The target is an iron-sulfur cluster biosynthesis family protein from Lactobacillus, possibly a single domain of it.

Target sequence: MSNSETVNVNIKSAAADKVKNQVEDGQIVLLSLNDGSNKYSDVGGSCAAGSRFQFVILDKQDPDFSIEVENNAGLKIYTSPAEMQYLGNDLVVDVKNAAMSLSDDSGVIDGAMTINEYKPSDQ

Starting nanobody binder, numbered sequentially along the chain: DVQLVESGGGSVQAGGSLRLSCAASGRIGSIEYRAWFRQAPGKEREFVVAIELDDGKTSYADSVKGRFTISVDNAKDTVYLQMNSLKPEDTAVYYCAAIRKNPYTGRYRIYWGLGTQVTVSS

Backbone model:
């Protein structure tokens, strides 16, 4: 079992374009589990072949997601201790077969990663 | 370059309590989080709790809220997990973890202990 992981993500150009097209000035992005374990999860349709991770676009930083994720796309990306257990070395986000994927040096983490803009319930 | 050693695991009847310990050594000065995870047989490892060392902020998995409490003894570089009202579904290997931020690159790295077995029988 690997006991050494570095949180830094290489976002390939096609994936960077997809994310940046949805991120407005001043917004931040969460690298977040989408498995029902947090308030951002879209659990109403969670399946084994579906998204396990997502980028969540927020207007304000969530203090539970305070771990900065270094990236080459100029995005303000954060994660939390819960996600760290799945994130290996040399993280890559890319578009493959029209789907956005997250992978590390051990292989694909999520082949169907999604983007979700989270609006508080008073919207 | 961070070493973590868990202790305190064992067997207990449902409704009972256990206290786990995790001592840290090595490059501990830039650790920002201490955490516990667990893995039941045939299941993926899951998050239990984390504590942010500089302000004491805690985050618990819903399945353990109100039953488990994390605490820190900075003088001993040790974290504890007090587990009360234990249930058979709490049976797992419990791993402590430390999340360190490299002060020069700003990159985060997670370090794992070897785990300690907790068994809760009905």
């Amino acid at each position: 079992m690997s006991n050494s992981e570095t949180v830094n993500v290489n976002i390939k150009s096609a994936a960077a374009d997809k994310v940046k097209n949805q991120v407005e000035d001043g917004q931040i992005v969460l690298l977040s589990l989408n498995d029902g374990s947090n308030k951002y999860s879209d659990v109403g349709g969670s399946c084994a072949a579906g998204s396990r991770f997502q980028f969540v676009i927020l207007d304000k930083q969530d203090p539970d997601f305070s771990i900065e994720v270094e990236n080459n796309a100029g995005l303000k990306i954060y994660t939390s201790p819960a996600e760290m257990q799945y994130l290996g070395n040399d993280l890559v986000v890319d578009v493959k077969n029209a789907a956005m994927s997250l992978s590390d040096d051990s292989g694909v983490i999520d082949g169907a990663m999604t983007i979700n803009e989270y609006k508080p319930s008073d919207q | 370059d961070v070493q973590l050693v868990e202790s305190g695991g064992g067997s207990v009847q449902a409704g009972g309590s256990l206290r786990l310990s995790c001592a840290a050594s090595g490059r501990i000065g830039s650790i920002e989080y201490r955490a516990w995870f667990r893995q039941a047989p045939g299941k993926e490892r899951e998050f239990v709790v984390a504590i942010e060392l500089d302000d004491g902020k805690t985050s618990y998995a819903d399945s353990v809220k109100g039953r488990f409490t994390i605490s820190v003894d900075n003088a001993k570089d040790t974290v504890y997990l007090q587990m009360n009202s234990l249930k058979p579904e709490d049976t797992a290997v419990y791993y402590c973890a430390a999340i360190r931020k490299n002060p020069y690159t700003g990159r985060y790295r997670i370090y794992w202990g070897l785990g300690t077995q907790v068994t809760v029988s009905s």

All structures and binding changes here come from computation, not experiment.

What happens when the binder takes Lys101Asn and Thr105Tyr, at CDR3 residues that only graze target Glu68 and Glu70, respectively?

Prediction: Computed binding goes down sharply. The variant cannot be placed reliably on the target, and such faint original contacts do not explain the loss.

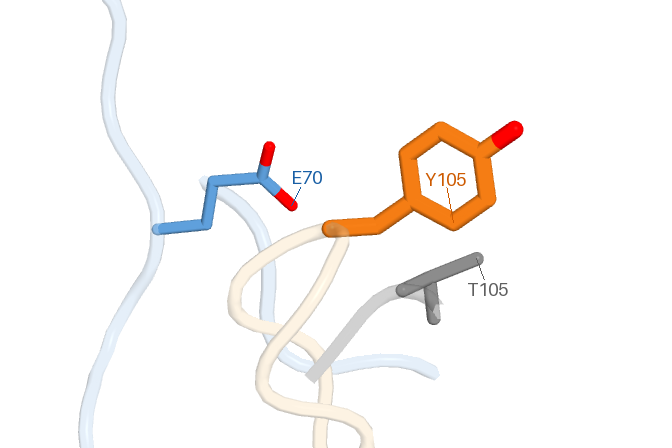
Thr105Tyr, overlaid on the parent's pose near target Glu70, with the old side chain gray, the new one orange and target residues blue. Dashes in these pictures mark polar contacts in a single prediction; the discussion ignores those that don't recur across predictions.

What about Tyr33Phe in CDR1 with Arg109Ser in CDR3? The tyrosine rests on target Ile67 and Pro81, while the arginine lies against target Ser4 and Glu5, hydrogen-bonding to Ser4.

Prediction: The pair scores above the starting design and becomes the parent sequence. Binder Phe33 keeps both contacts, suggesting that this nonpolar patch needs no hydroxyl, and Ser109 touches target Glu5. Either replacement could account for the gain.

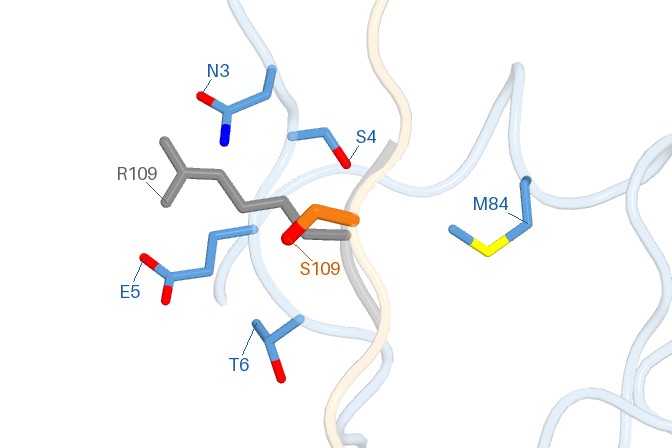
Arg109Ser beside target Ser4, Glu5 and Thr6.

How do Tyr108Phe and Ile110Asn fare together? In CDR3, the tyrosine meets target Ile67 and Glu68, and the isoleucine meets target Met84.

Prediction: They are predicted to destabilize the complex greatly, and no dependable binding arrangement emerges. A polar amide may suit the methionine poorly, or the tyrosine hydroxyl may matter.

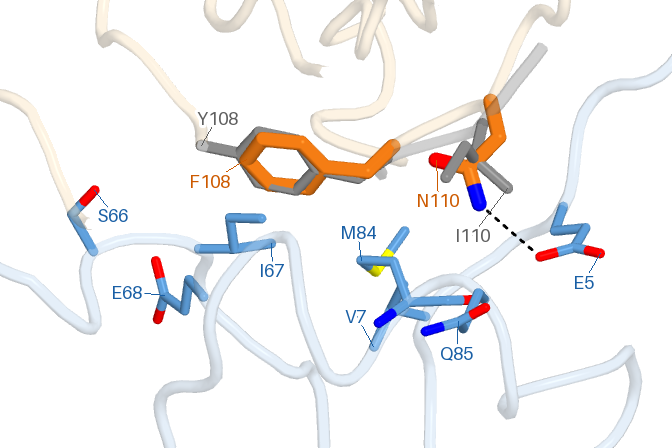
Tyr108Phe and Ile110Asn with target Ile67, Glu68 and Met84.

Suppose Tyr108Val accompanies Ile99Leu, also in CDR3. What follows, given that the tyrosine touches target Ile67 and Glu68, and the isoleucine target Ile67, Pro81 and Met84?

Prediction: This variant scores far below the parent sequence. Its placement is uncertain, but losing a ring while reshaping a neighboring side chain could disrupt the packing around target Ile67.

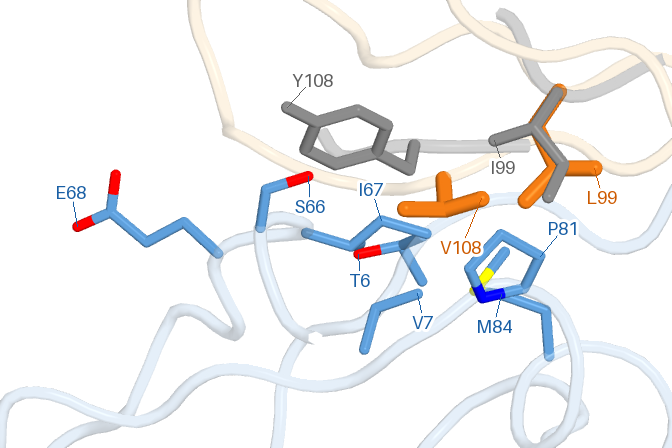
Tyr108Val and Ile99Leu, overlaid on the parent's pose near target Ile67, Pro81 and Met84.

And if the binder takes Thr105Gly, where it brushes target Glu70, with Tyr108Ile, where it covers target Ile67 and Glu68?

Prediction: The combination is predicted to be strongly deleterious, with no trustworthy contacts to inspect. Isoleucine may be a poor substitute for a flat ring, and glycine may loosen the loop.

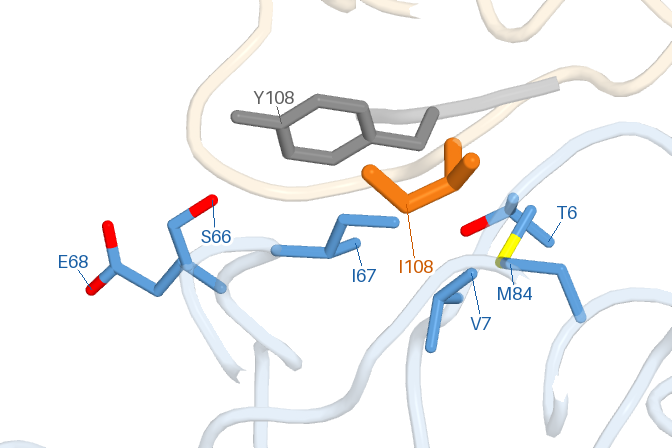
Tyr108Ile, overlaid on the parent's pose beside target Ile67 and Glu68.

What does Thr105Tyr do alone, replacing that glancing contact with target Glu70?

Prediction: Computed binding goes down. The tyrosine finds no lasting partner, so its bulk appears to offer nothing. The drop is smaller than when Lys101Asn accompanied it, hinting that both contributed then, although the parent sequence differed.

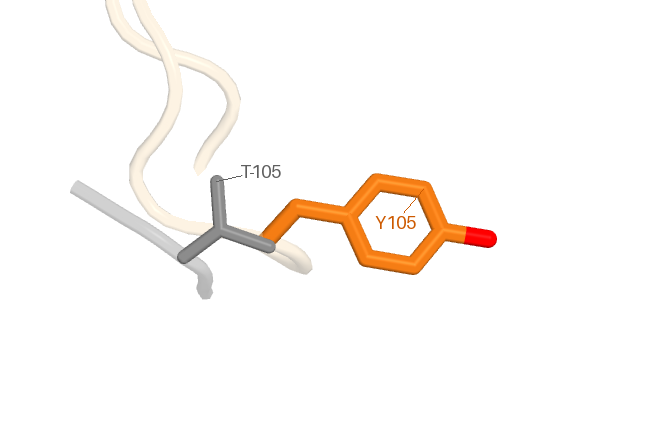
Thr105Tyr, with no target residue near enough to draw.

What if Tyr108Val is paired with Ile110Arg, changing the binder side chains that lie on target Ile67, Glu68 and Met84?

Prediction: The variant is predicted to destabilize the complex severely and cannot be positioned with confidence. A charge beside the methionine may be costly. Every variant lacking binder Tyr108 has fared badly, though each carries a second replacement.

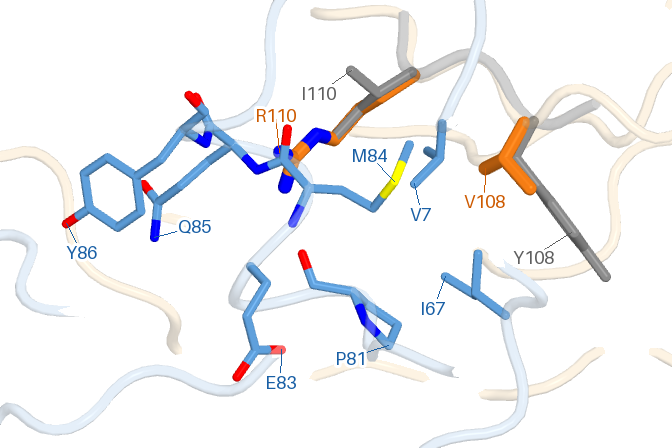
Ile110Arg and Tyr108Val, overlaid on the parent's pose near target Ile67 and Met84.

In CDR2, binder Lys57 leans on target Pro63 and forms a salt bridge with Asp64. What comes of Lys57Tyr?

Prediction: It is predicted to be beneficial and joins the parent sequence. The tyrosine lies against both target residues and hydrogen-bonds to Asp64. Broader packing plus a hydrogen bond apparently outweighs the salt bridge, which can be worth little when exposed to water.

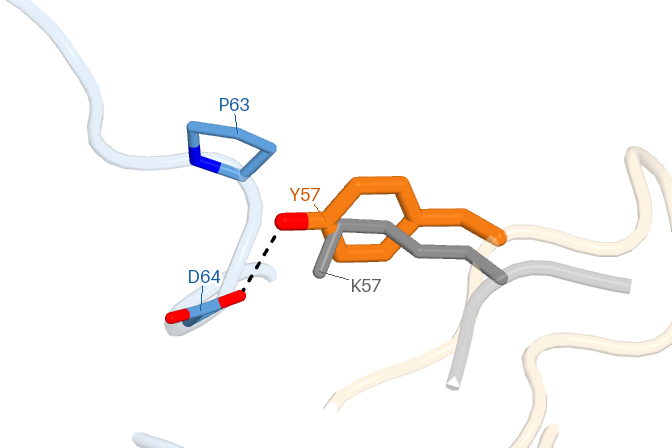
Lys57Tyr with target Pro63 and Asp64.

Staying in CDR2, what about Glu52Arg with Tyr57Trp? The glutamate scarcely reaches target Ser66, while the tyrosine covers target Pro63 and Asp64 and hydrogen-bonds to the latter.

Prediction: Computed binding goes up, and both replacements are carried forward. Binder Arg52 hydrogen-bonds to target Ser66 and the Pro63 backbone. Binder Trp57 keeps the bond and packing with target Asp64 and reaches Pro81, as binder Phe47 now does. A positive donor near an acidic loop and a larger ring could both help.

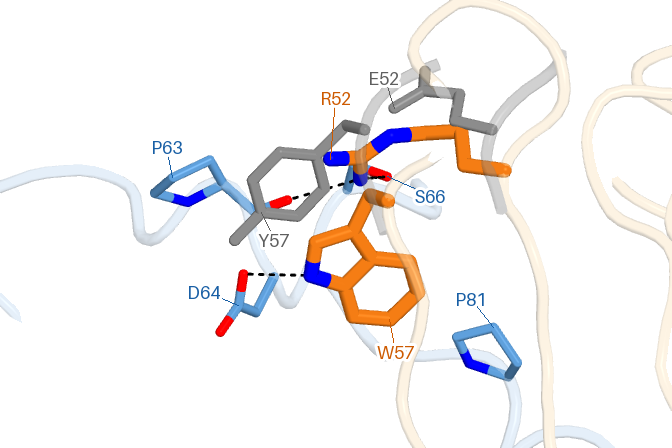
Tyr57Trp and Glu52Arg among target Pro63, Asp64, Ser66 and Pro81.

Where does Ile28Thr with Trp57Tyr land? The CDR1 isoleucine has no persistent target contact, whereas the tryptophan engages target Asp64 and Pro81.

Prediction: It scores below the parent sequence. Binder Thr28 stays out of contact, and Tyr57 holds target Pro63 and Asp64, but neither it nor binder Phe47 reaches target Pro81. That lost packing is a plausible cause, though an effect of Thr28 cannot be excluded.

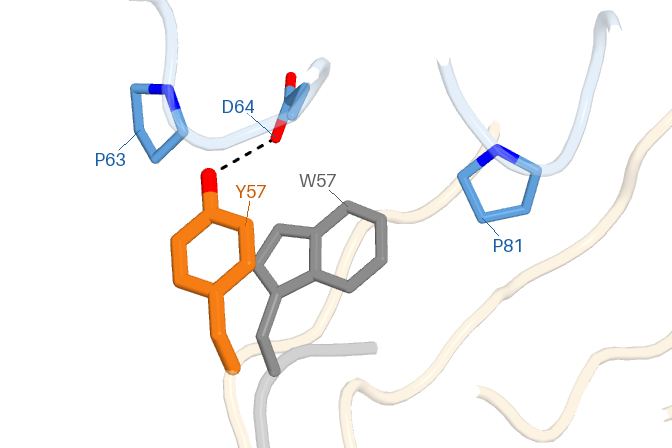
Trp57Tyr beside target Pro63, Asp64 and Pro81.

Binder Ser109 now rests on target Thr6 and hydrogen-bonds to it, while Gly29 in CDR1 has no regular partner. What do Gly29Ser and Ser109Arg do?

Prediction: Together they are predicted to be deleterious. Binder Ser29 gains no steady contact. Arg109 lies along target Asn3, Ser4 and Glu5, forming a salt bridge with Glu5 but leaving Thr6, and binder Phe47 and Trp57 lose target Pro81. The long side chain may shift the overall fit.

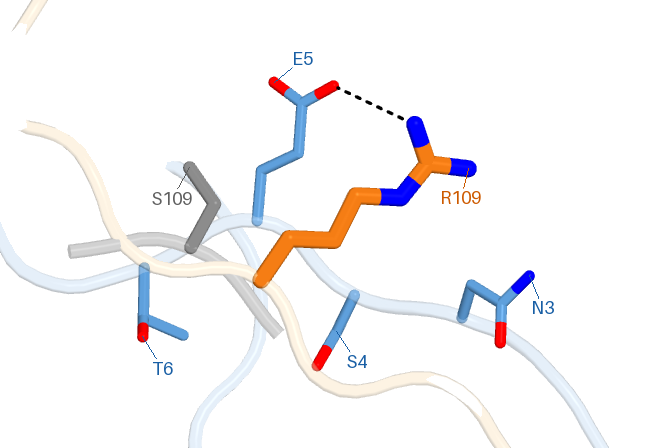
Ser109Arg with target Asn3, Ser4, Glu5 and Thr6.

What if Ser109Arg, at that same contact with target Thr6, comes with Asp54Ser, at a CDR2 position with no lasting target contact?

Prediction: Computed binding again goes down. Binder Ser54 remains unengaged, Arg109 trades target Thr6 for Ser4 and Glu5, and binder Trp57 shifts its packing from target Asp64 and Pro81 to Pro63. Two losses sharing the arginine suggest that serine fits better here.

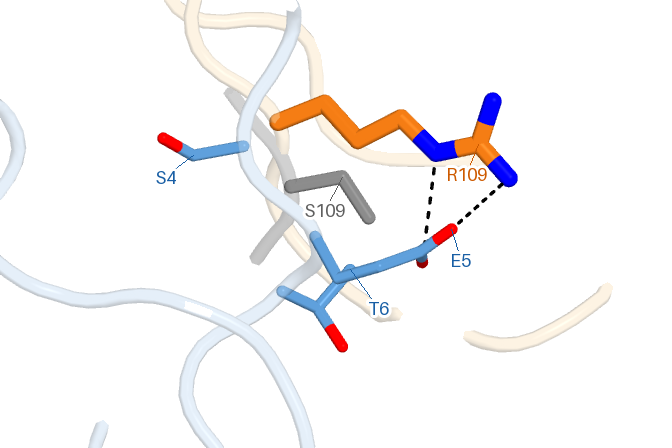
Ser109Arg near target Ser4, Glu5 and Thr6.

How does the complex respond to Trp57Tyr with Ile99Leu? Both old residues touch target Pro81; the tryptophan also holds target Asp64, and the isoleucine target Ile67 and Met84.

Prediction: The pair is predicted to destabilize it. Binder Tyr57 exchanges target Pro81 for Pro63, while binder Leu99 keeps target Pro81 and Met84 but loses Ile67. The salt bridge from binder Arg107 to target Glu70 also disappears. Thinner coverage of the hydrophobic patch, from either replacement, may be responsible.

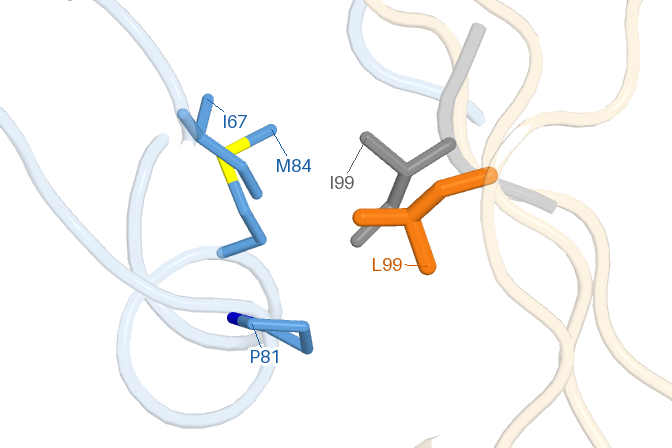
Ile99Leu with target Ile67, Pro81 and Met84.

Binder Tyr111, in CDR3, sits against target Ser4. What is the effect of Tyr111Gln?

Prediction: The variant scores below the parent sequence. Glutamine touches target Asn3 and Ser4, but hydrogen bonds from binder Ser109 to target Thr6 and from binder Trp112 to target Glu5 are lost. The ring may help keep its neighbors aligned.

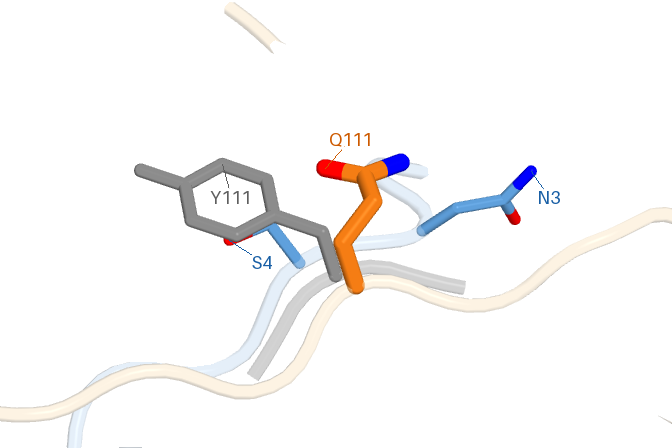
Tyr111Gln beside target Asn3 and Ser4.

And what of Tyr111Lys, replacing the same ring against target Ser4?

Prediction: Computed binding goes down steeply. Lysine only skims target Asn3, binder Ser109 loses target Thr6, and the backbone hydrogen bond between binder Ile110 and target Glu5 breaks. A flexible, charged side chain seems to disturb the pairing with this target strand more than glutamine does.

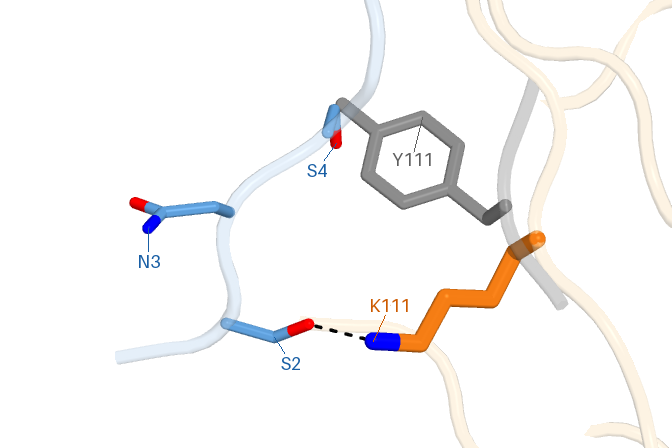
Tyr111Lys near target Ser2, Asn3 and Ser4.

The best design carries Tyr33Phe, Glu52Arg, Lys57Trp and Arg109Ser. Its computed binding is far above that of the start, and its interface is modelled with confidence.

Final sequence: DVQLVESGGGSVQAGGSLRLSCAASGRIGSIEFRAWFRQAPGKEREFVVAIRLDDGWTSYADSVKGRFTISVDNAKDTVYLQMNSLKPEDTAVYYCAAIRKNPYTGRYSIYWGLGTQVTVSS

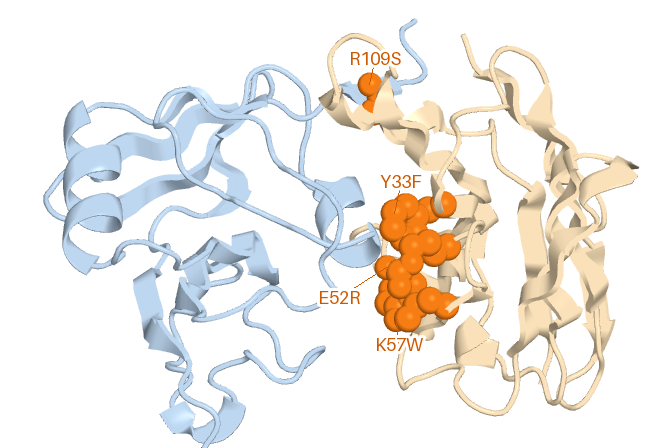
The whole final complex, with the target pale blue, the binder pale orange and side chains that differ from the start as orange spheres.

So what does this target want from a binder? The predictions favor hydrophobic cover for target Ile67, Pro81, Ala82 and Met84, supplied by binder Phe33, Phe47, Ala50, Ile99 and Ile110. At the target loop from Pro63 to Ser66, they favor a long hydrogen-bond donor and a large aromatic donor, binder Arg52 and Trp57.

They also favor backbone pairing of binder Tyr108, Ile110 and Trp112 with target Val7, Glu5 and Asn3, apparently supported by the binder's small, polar Ser109 and aromatic Tyr111. Binder Arg107 adds a salt bridge to target Glu70, and framework Phe37 and Arg45 hold target Gln85.

In the binder, the predictions argue against tyrosine at 105 and glutamine or lysine at 111. On the less direct evidence of paired replacements, they also discourage arginine at 109, leucine at 99, asparagine at 101, polar or charged residues at 110, and giving up Tyr108.